Substitutions in a nanobody against a hemerythrin-like protein

The target is a hemerythrin-like domain-containing protein from Sphingobacterium.

Target sequence: MEKFEDQWQDDDADVGRKVREATFNDEEIGRLREKLKSLLVKFAEHKLIEGELYPFFRDQKVQEEYDHTVLLIEKRHAEIKELFSVKDN

Starting nanobody, numbered sequentially like the target: EVQLVESGGGLVQPGGSLRLSCAASGFDFASYDMSWVRQAPGKGLEWIGRITFFDFTYYNPSLKSLVTISRDNSKNTLYLQMNSLRAEDTATYYCATPARIMRLRTTLDYWGQGTTVTVSS

Backbone model:
Amino acid sequence: MEKFEDQWQDDDADVGRKVREATFNDEEIGRLREKLKSLLVKFAEHKLIEGELYPFFRDQKVQEEYDHTVLLIEKRHAEIKELFSVKDN
Amino acid sequence: EVQLVESGGGLVQPGGSLRLSCAASGFDFASYDMSWVRQAPGKGLEWIGRITFFDFTYYNPSLKSLVTISRDNSKNTLYLQMNSLRAEDTATYYCATPARIMRLRTTLDYWGQGTTVTVSS
């Protein structure tokens, strides 16, 4: 079984809940998520590969914009998670 | 620790309906796409569908009239509603999620233990 290697994994259940709440309520993350949704609604086509249906973008510039927006969400989430980090003094 | 736990399986009559749940913990559930996959006895894995982090759903075309996927981010729970069940829907049903957020296509890296649905008279 593979492990989550992403920074989105909880370190502690209580801290994880607070980070999830802060992330859900963050205005910048909200705007970025709406951007991803808009790109998918406006530009995504769909293809079936080995029984699974996937979105894709035919326009490489749209793909780059999508990927960049995901990166910005990841960066902002890391900033939020840092606010709740527990460290030794 | 990341955990996915399916529940709601059991014995159901042909033509019946059943709702499965997948309780998630240990990660930011709201940021992840979630998938349902099933495996009939002696058969390979069959993808049922996926719900994105913003609640768009994608379904296996052969199953889309029979299933509905939903999520409740406030409860960290994924759902699969199945209707008009037939004997061929007898399978172990798994929820699964990728290790990466918001990718258009990726592997399913974390899986629950599965819940068994048996459709029989």

Every structure and binding outcome here comes from computational prediction, not measurement.

Problem 1. Do Tyr58→Asp in CDR2 and Leu104→Ile in CDR3 weaken the nanobody's interaction with the target?

Solution. Yes, the predicted interaction is far weaker, and the start remains the running best. There, Tyr58 lies against target His46, Leu53 and Pro55, and Leu104 against target Pro55, Phe57 and Tyr66. The variant cannot be placed reliably, so its contacts are unknown. Aspartate may suit this largely nonpolar surface poorly, but the trial does not separate the substitutions.

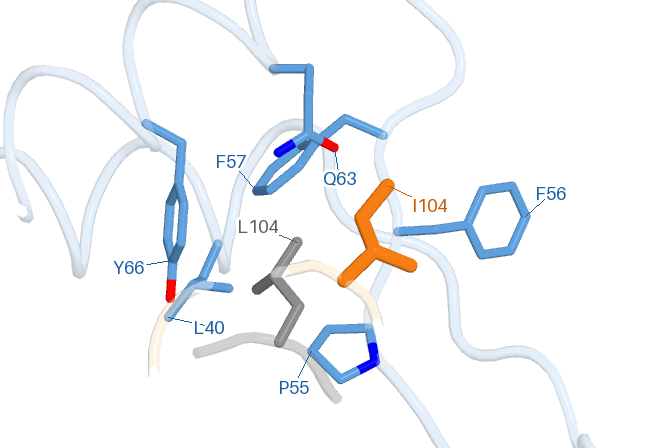
Leu104→Ile near target Pro55, Phe57 and Tyr66, with the old side chain gray, the new one orange and target residues blue. The close-ups each come from a single predicted structure, whose polar contacts are dashed; some don't hold up in repeat predictions, and the text doesn't count them.

Problem 2. Is binding gained or reduced with Tyr32→Leu in CDR1 and Tyr59→Leu in CDR2?

Solution. Reduced, in the prediction, so neither is kept. Tyr32 packs against target Phe4 and Trp8, whereas leucine finds no lasting contact. Binder position 59 only grazes target Leu53 either way, making the lost aromatic packing the likelier cause.

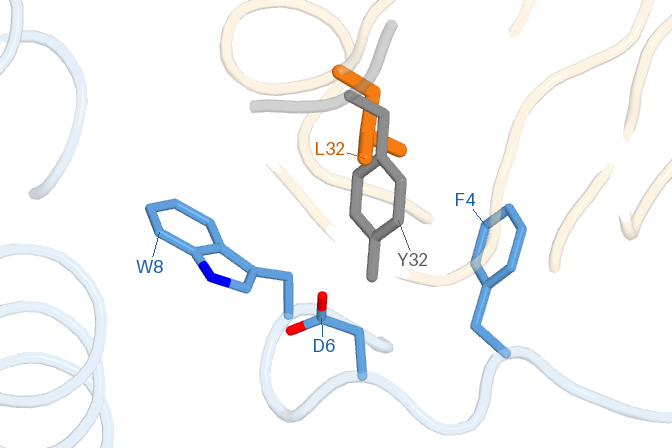
Tyr32→Leu with target Phe4, Asp6 and Trp8.

Problem 3. Do Ala30→Asp in CDR1 and Ile101→Pro in CDR3 leave binding unchanged?

Solution. No, predicted binding goes down, and both are dropped. Binder position 30 hardly reaches target Arg33 before or after. Ile101 rests on target Trp8 and Glu74, while proline only brushes the latter, and CDR1 loses backbone hydrogen bonds to target Trp8 and Asp10. Proline restricts the backbone and lacks an amide hydrogen, which may unsettle CDR3.

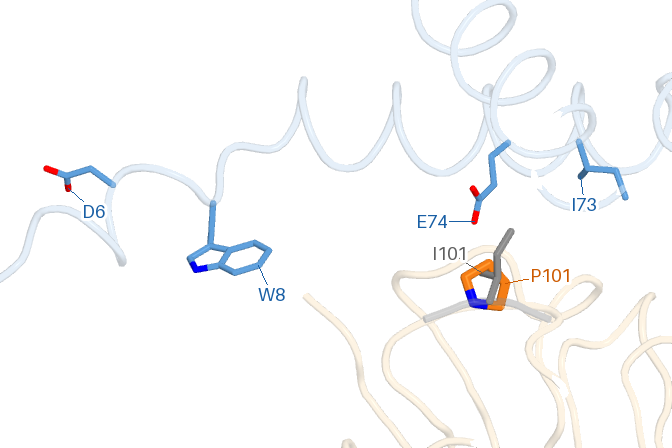
Ile101→Pro with target Trp8, Ile73 and Glu74.

Problem 4. Do Ala30→Met and Ser31→Phe, both in CDR1, weaken the interaction?

Solution. No, the modelled interaction tightens, and this becomes the running best. Met30 reaches target Thr23 and Phe24. Phe31 trades serine's contact with target Trp8 and hydrogen bond to Arg33 for packing against target Thr23, Ile73 and His77. Binder Asp28 also gains a hydrogen bond to that histidine. Together, the larger side chains probably bury enough nonpolar surface to outweigh the loss of backbone hydrogen bonds to target Trp8 and Asp10.

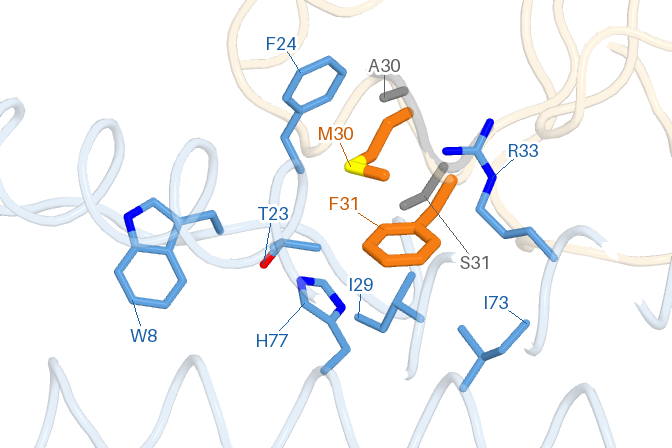
Ala30→Met and Ser31→Phe with target Thr23, Phe24, Ile73 and His77.

Problem 5. Is binding gained or reduced with Phe54→Leu in CDR2?

Solution. Gained, according to the prediction, and Leu54 joins the running best. Leucine keeps the ring's contacts with target Arg33, Leu36 and Lys37 but gives up target Leu40. Binder Met30 adds a backbone hydrogen bond to target Arg33. A smaller hydrophobic side chain may let the binder settle better against this helix.

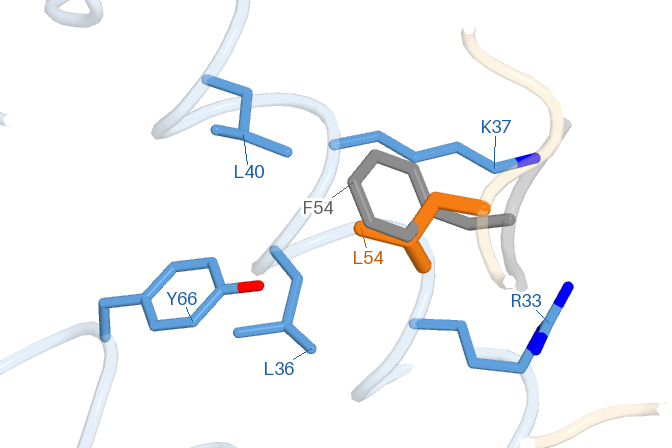
Phe54→Leu with target Arg33, Leu36, Lys37 and Leu40.

Problem 6. Do Phe27→Ala in CDR1 and Tyr58→Met in CDR2 leave binding unchanged?

Solution. Yes, computed binding is about the same, and the running best stands. Ala27 loses the contact with target Phe4, while Met58 covers target His46, Leu53 and Pro55 as tyrosine does. That patch seems to accept a flexible nonpolar chain in place of a ring.

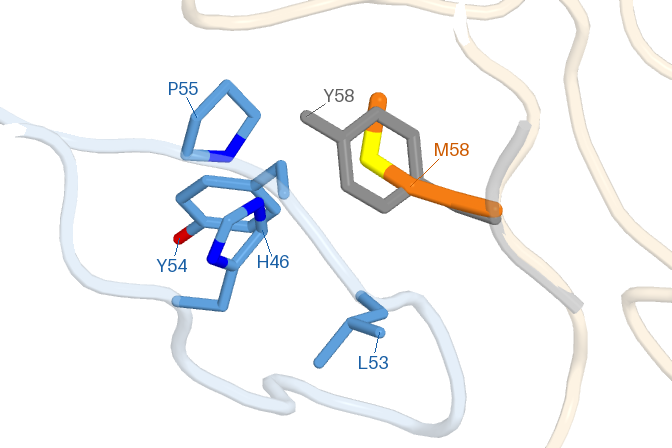
Tyr58→Met with target His46, Leu53 and Pro55.

Problem 7. Does Leu54→Ser in CDR2 weaken the interaction?

Solution. Yes, it greatly weakens the predicted interaction, so leucine stays. Leu54 fits against target Arg33, Leu36 and Lys37, whereas serine merely skims the two charged residues. Arginine and lysine have long hydrocarbon stems, and a short polar side chain probably leaves these and target Leu36 poorly covered.

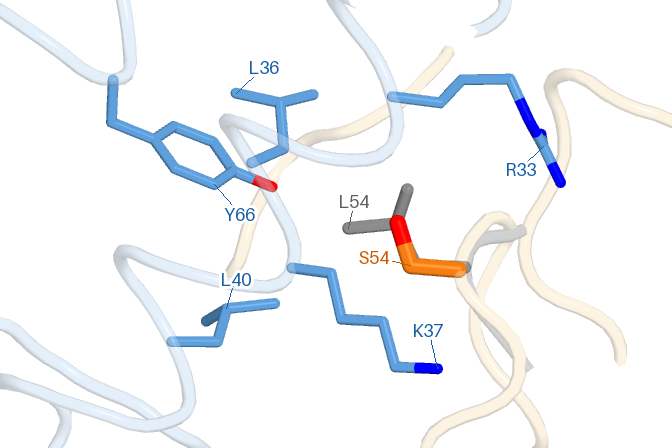
Leu54→Ser with target Arg33, Leu36 and Lys37.

Problem 8. Is binding gained or reduced with Leu104→Ile alone in CDR3?

Solution. Predicted binding is reduced, and leucine is retained. Both isomers meet target Pro55, Phe57 and Tyr66, so the contacts do not explain the loss. Isoleucine branches closer to the backbone, which might fit less comfortably in this particular design.

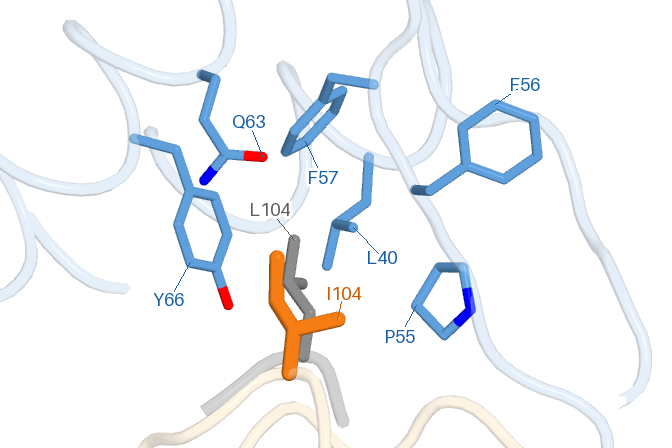
Leu104→Ile with target Pro55, Phe57 and Tyr66.

Problem 9. Do Met30→Ala in CDR1 and Leu104→Ile in CDR3 leave binding unchanged?

Solution. No, modelled binding goes down, and neither is carried forward. Met30 lies across target Thr23, Phe24 and Arg33, while alanine keeps only a faint touch on target Phe24. Ile104 has the same partners as leucine. Since that substitution is already unfavorable alone, the cost of shortening Met30 remains uncertain.

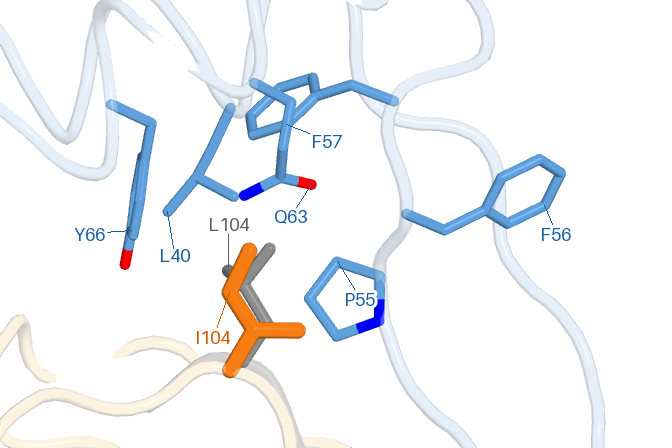
Leu104→Ile beside target Leu40, Pro55, Phe57 and Tyr66.

Problem 10. Does Met102→Arg in CDR3 weaken the interaction?

Solution. Yes, the computed interaction is weaker, so methionine stays. Met102 sits along a target helix at Val70, Ile73 and Glu74. Arginine makes no stable contact, even with the glutamate, and binder Asp28 loses its hydrogen bond to target His77. The charged group is probably too costly to bury against valine and isoleucine.

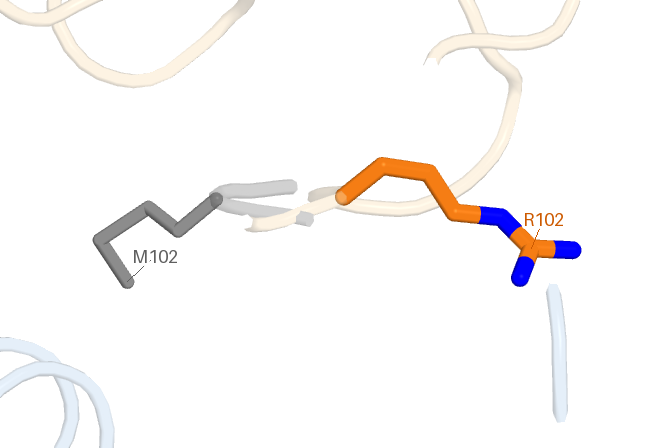
Met102→Arg, with the old binder laid onto the new pose and no target residue close enough to draw.

Problem 11. Is binding gained or reduced with Phe31→Ser in CDR1 and Tyr58→Phe in CDR2?

Solution. Sharply reduced in the prediction, and both are discarded. Ser31 touches target Trp8 but gives up the ring's packing against target Thr23, Ile29, Ile73 and His77, and binder Asp28 lets go of that histidine too. Phe58 preserves tyrosine's contacts. This points to the missing Phe31 ring, although the trial does not isolate it.

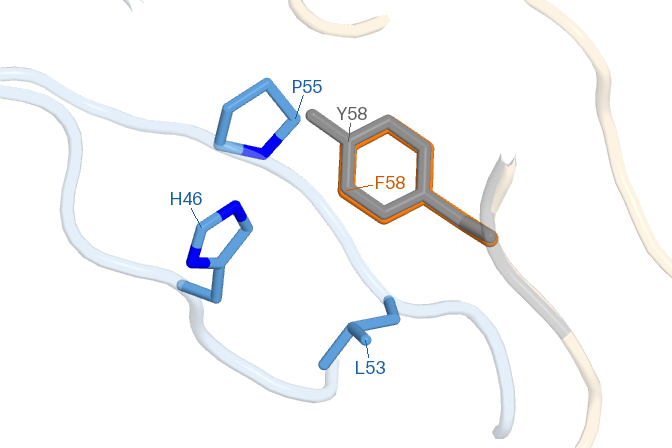
Tyr58→Phe with target His46, Leu53 and Pro55.

Problem 12. Does Arg105→Tyr in CDR3 leave binding unchanged?

Solution. Yes, predicted binding is essentially unchanged, and the running best keeps arginine. Either side chain leans on target Ile49 and Tyr54. This suggests that the position supplies packing surface, whether from a long stem or a ring, and that its charge matters little.

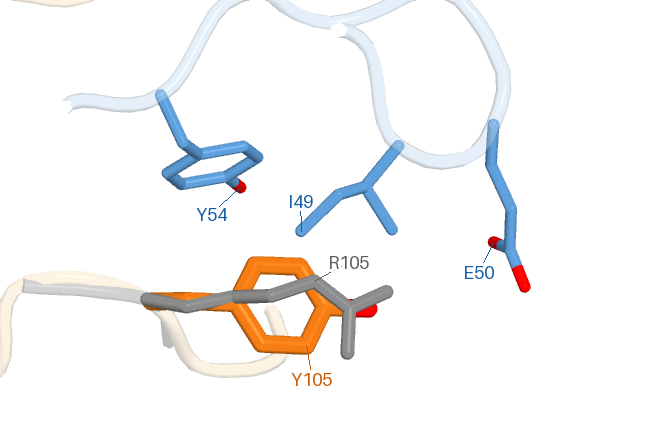
Arg105→Tyr with target Ile49, Glu50 and Tyr54.

Problem 13. Do Phe56→Met in CDR2 and Pro98→Leu in CDR3 weaken the interaction?

Solution. Yes, the modelled interaction is much weaker, and the pair is dropped. Binder Phe56 spans target Lys37, Leu40 and Val41, of which methionine keeps only Leu40. Binder position 98 scarcely meets target Phe4 in either form, but proline's rigidity may help shape CDR3. Hydrogen bonds from CDR1 to target Arg33 and His77 also disappear. Either substitution could be responsible.

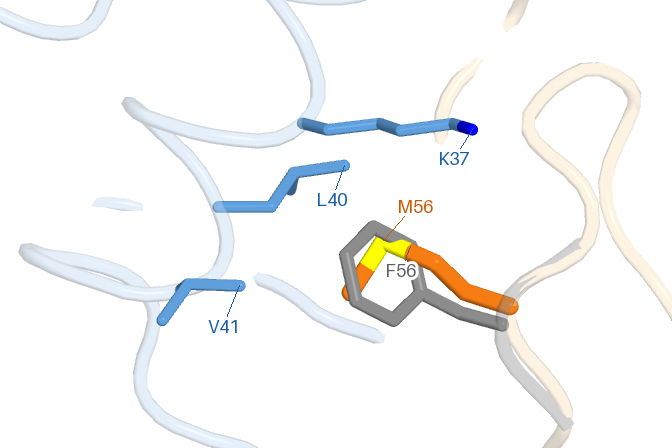
Phe56→Met with target Lys37, Leu40 and Val41.

Problem 14. Is binding gained or reduced with Thr52→Ser and Phe56→Met, both in CDR2?

Solution. Gained, as modelled, and both enter the running best. Met56 holds target Lys37 and Leu40 but not Val41, and neither Thr52 nor Ser52 engages the target steadily. Binder Pro61 picks up target Leu48 while other contacts vanish, so the gain has no clear contact explanation. Because Met56 is acceptable here, the loss in trial 13 may stem from Leu98, or methionine may need the smaller Ser52 nearby.

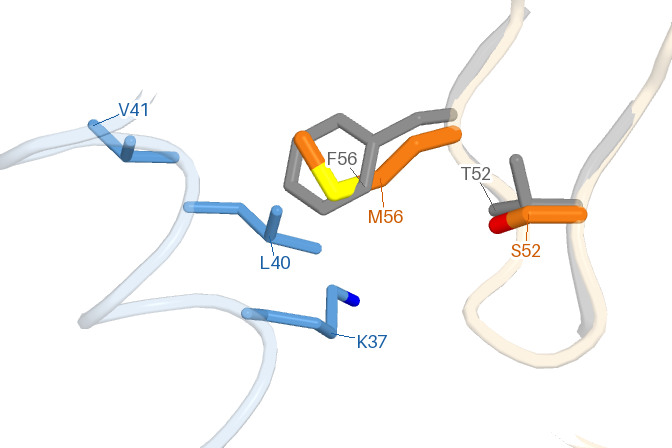
Thr52→Ser and Phe56→Met with target Lys37, Leu40 and Val41.

Problem 15. Do Leu54→Phe in CDR2 and Arg105→Gly in CDR3 leave binding unchanged?

Solution. No, predicted binding falls steeply, and neither is kept. Packing at binder position 54 shifts from target Arg33 and Leu36 to target Lys37 and Leu40. Gly105, with no side chain, loses target Ile49 and nearly loses Tyr54. Both may contribute, since trial 5 favors Leu54 and glycine removes surface while making a loop more flexible.

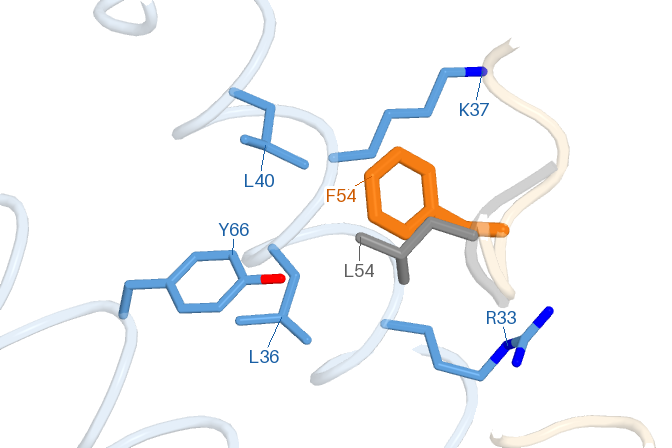
Leu54→Phe with target Arg33, Leu36, Lys37 and Leu40.

Problem 16. Do Met30→Asp in CDR1 and Arg50→Met in CDR2 weaken the interaction?

Solution. Yes, a weaker interaction is predicted, and the running best holds. Asp30 only grazes target Arg20, Phe24 and Arg33, with no salt bridge to replace methionine's packing. Met50 loses arginine's hydrogen bond to the backbone of target Leu53 and its contact with target Tyr54. Either loss could account for the result.

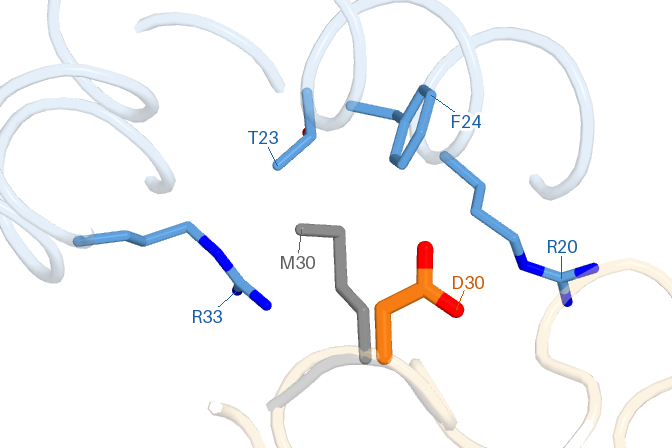
Met30→Asp with target Arg20, Thr23, Phe24 and Arg33.

Problem 17. Is binding gained or reduced with Met30→Gly in CDR1?

Solution. Computed binding is reduced, so methionine remains. Packing against target Thr23, Phe24 and Arg33 dwindles to glancing contact with the last two, and the backbone hydrogen bond to target Arg33 goes. This trial isolates binder position 30, suggesting that methionine's nonpolar reach matters, although glycine's flexibility may add to the cost.

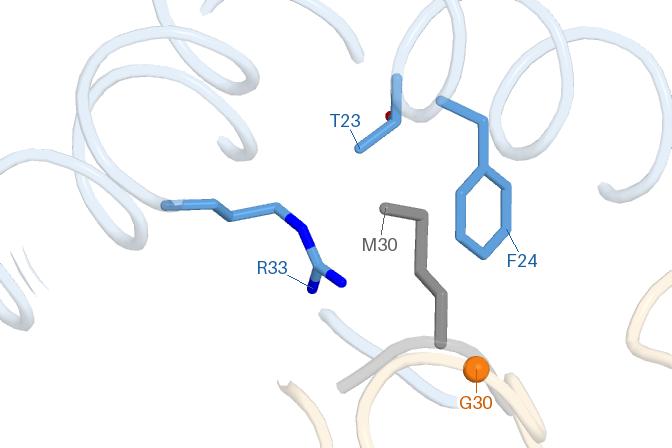
Met30→Gly with target Thr23, Phe24 and Arg33.

Problem 18. Do Tyr32→His in CDR1 and Leu104→Ile in CDR3 leave binding unchanged?

Solution. Yes, expected binding is about the same, and neither is adopted. His32 loses tyrosine's packing against target Phe4 and its hydrogen bond to the backbone of target Asp6. Ile104 keeps target Phe57 and Tyr66 and adds Pro55, which leucine no longer reaches in this design. That may offset the loss, and the contrast with trial 8 suggests that isoleucine's effect depends on its surroundings.

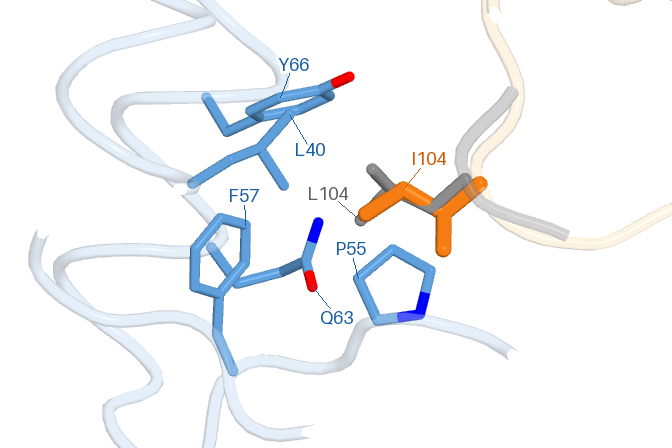
Leu104→Ile with target Pro55, Phe57, Gln63 and Tyr66.

The best design overall comes from trial 14. It carries Ala30→Met, Ser31→Phe, Thr52→Ser, Phe54→Leu and Phe56→Met, and is predicted to bind far better than the start, with a confidently modelled interface.

Final sequence: EVQLVESGGGLVQPGGSLRLSCAASGFDFMFYDMSWVRQAPGKGLEWIGRISFLDMTYYNPSLKSLVTISRDNSKNTLYLQMNSLRAEDTATYYCATPARIMRLRTTLDYWGQGTTVTVSS

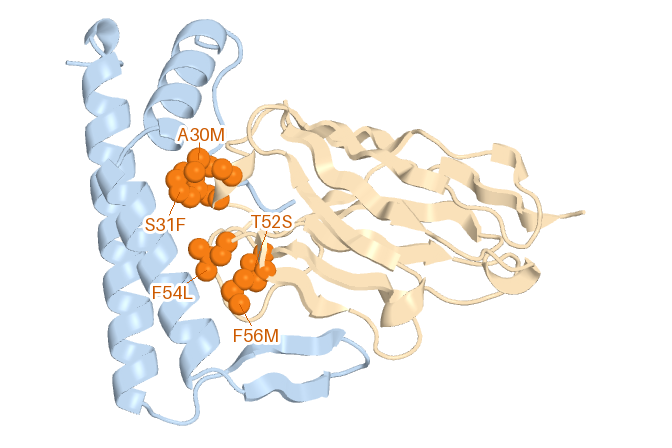
The whole final complex, with the target pale blue, the binder pale orange and side chains that differ from the start as orange spheres.

Against this target, the predictions favor well-fitted nonpolar packing from all three loops. In CDR1, that means a long Met30 against target Thr23 and Phe24, and an aromatic Phe31 against target Ile73 and His77. In CDR2, Leu54 suits target Arg33 and Leu36 better than phenylalanine and far better than serine. Met56, against target Lys37 and Leu40, is favored together with Ser52, and binder position 58 appears to accept tyrosine or methionine over target Leu53 and Pro55.

In CDR3, the predictions prefer Met102 to arginine against target Val70 and Ile73, leave Leu104 as the safer choice beside target Phe57 and Tyr66, and accept either Arg105 or Tyr105 against target Ile49 and Tyr54. They disfavor designs that put very small residues at binder positions 30, 31, 54 or 105. On the less certain evidence of paired substitutions, they also argue for keeping the binder's Arg50, Pro98 and Ile101 and avoiding aspartate at its positions 30 and 58.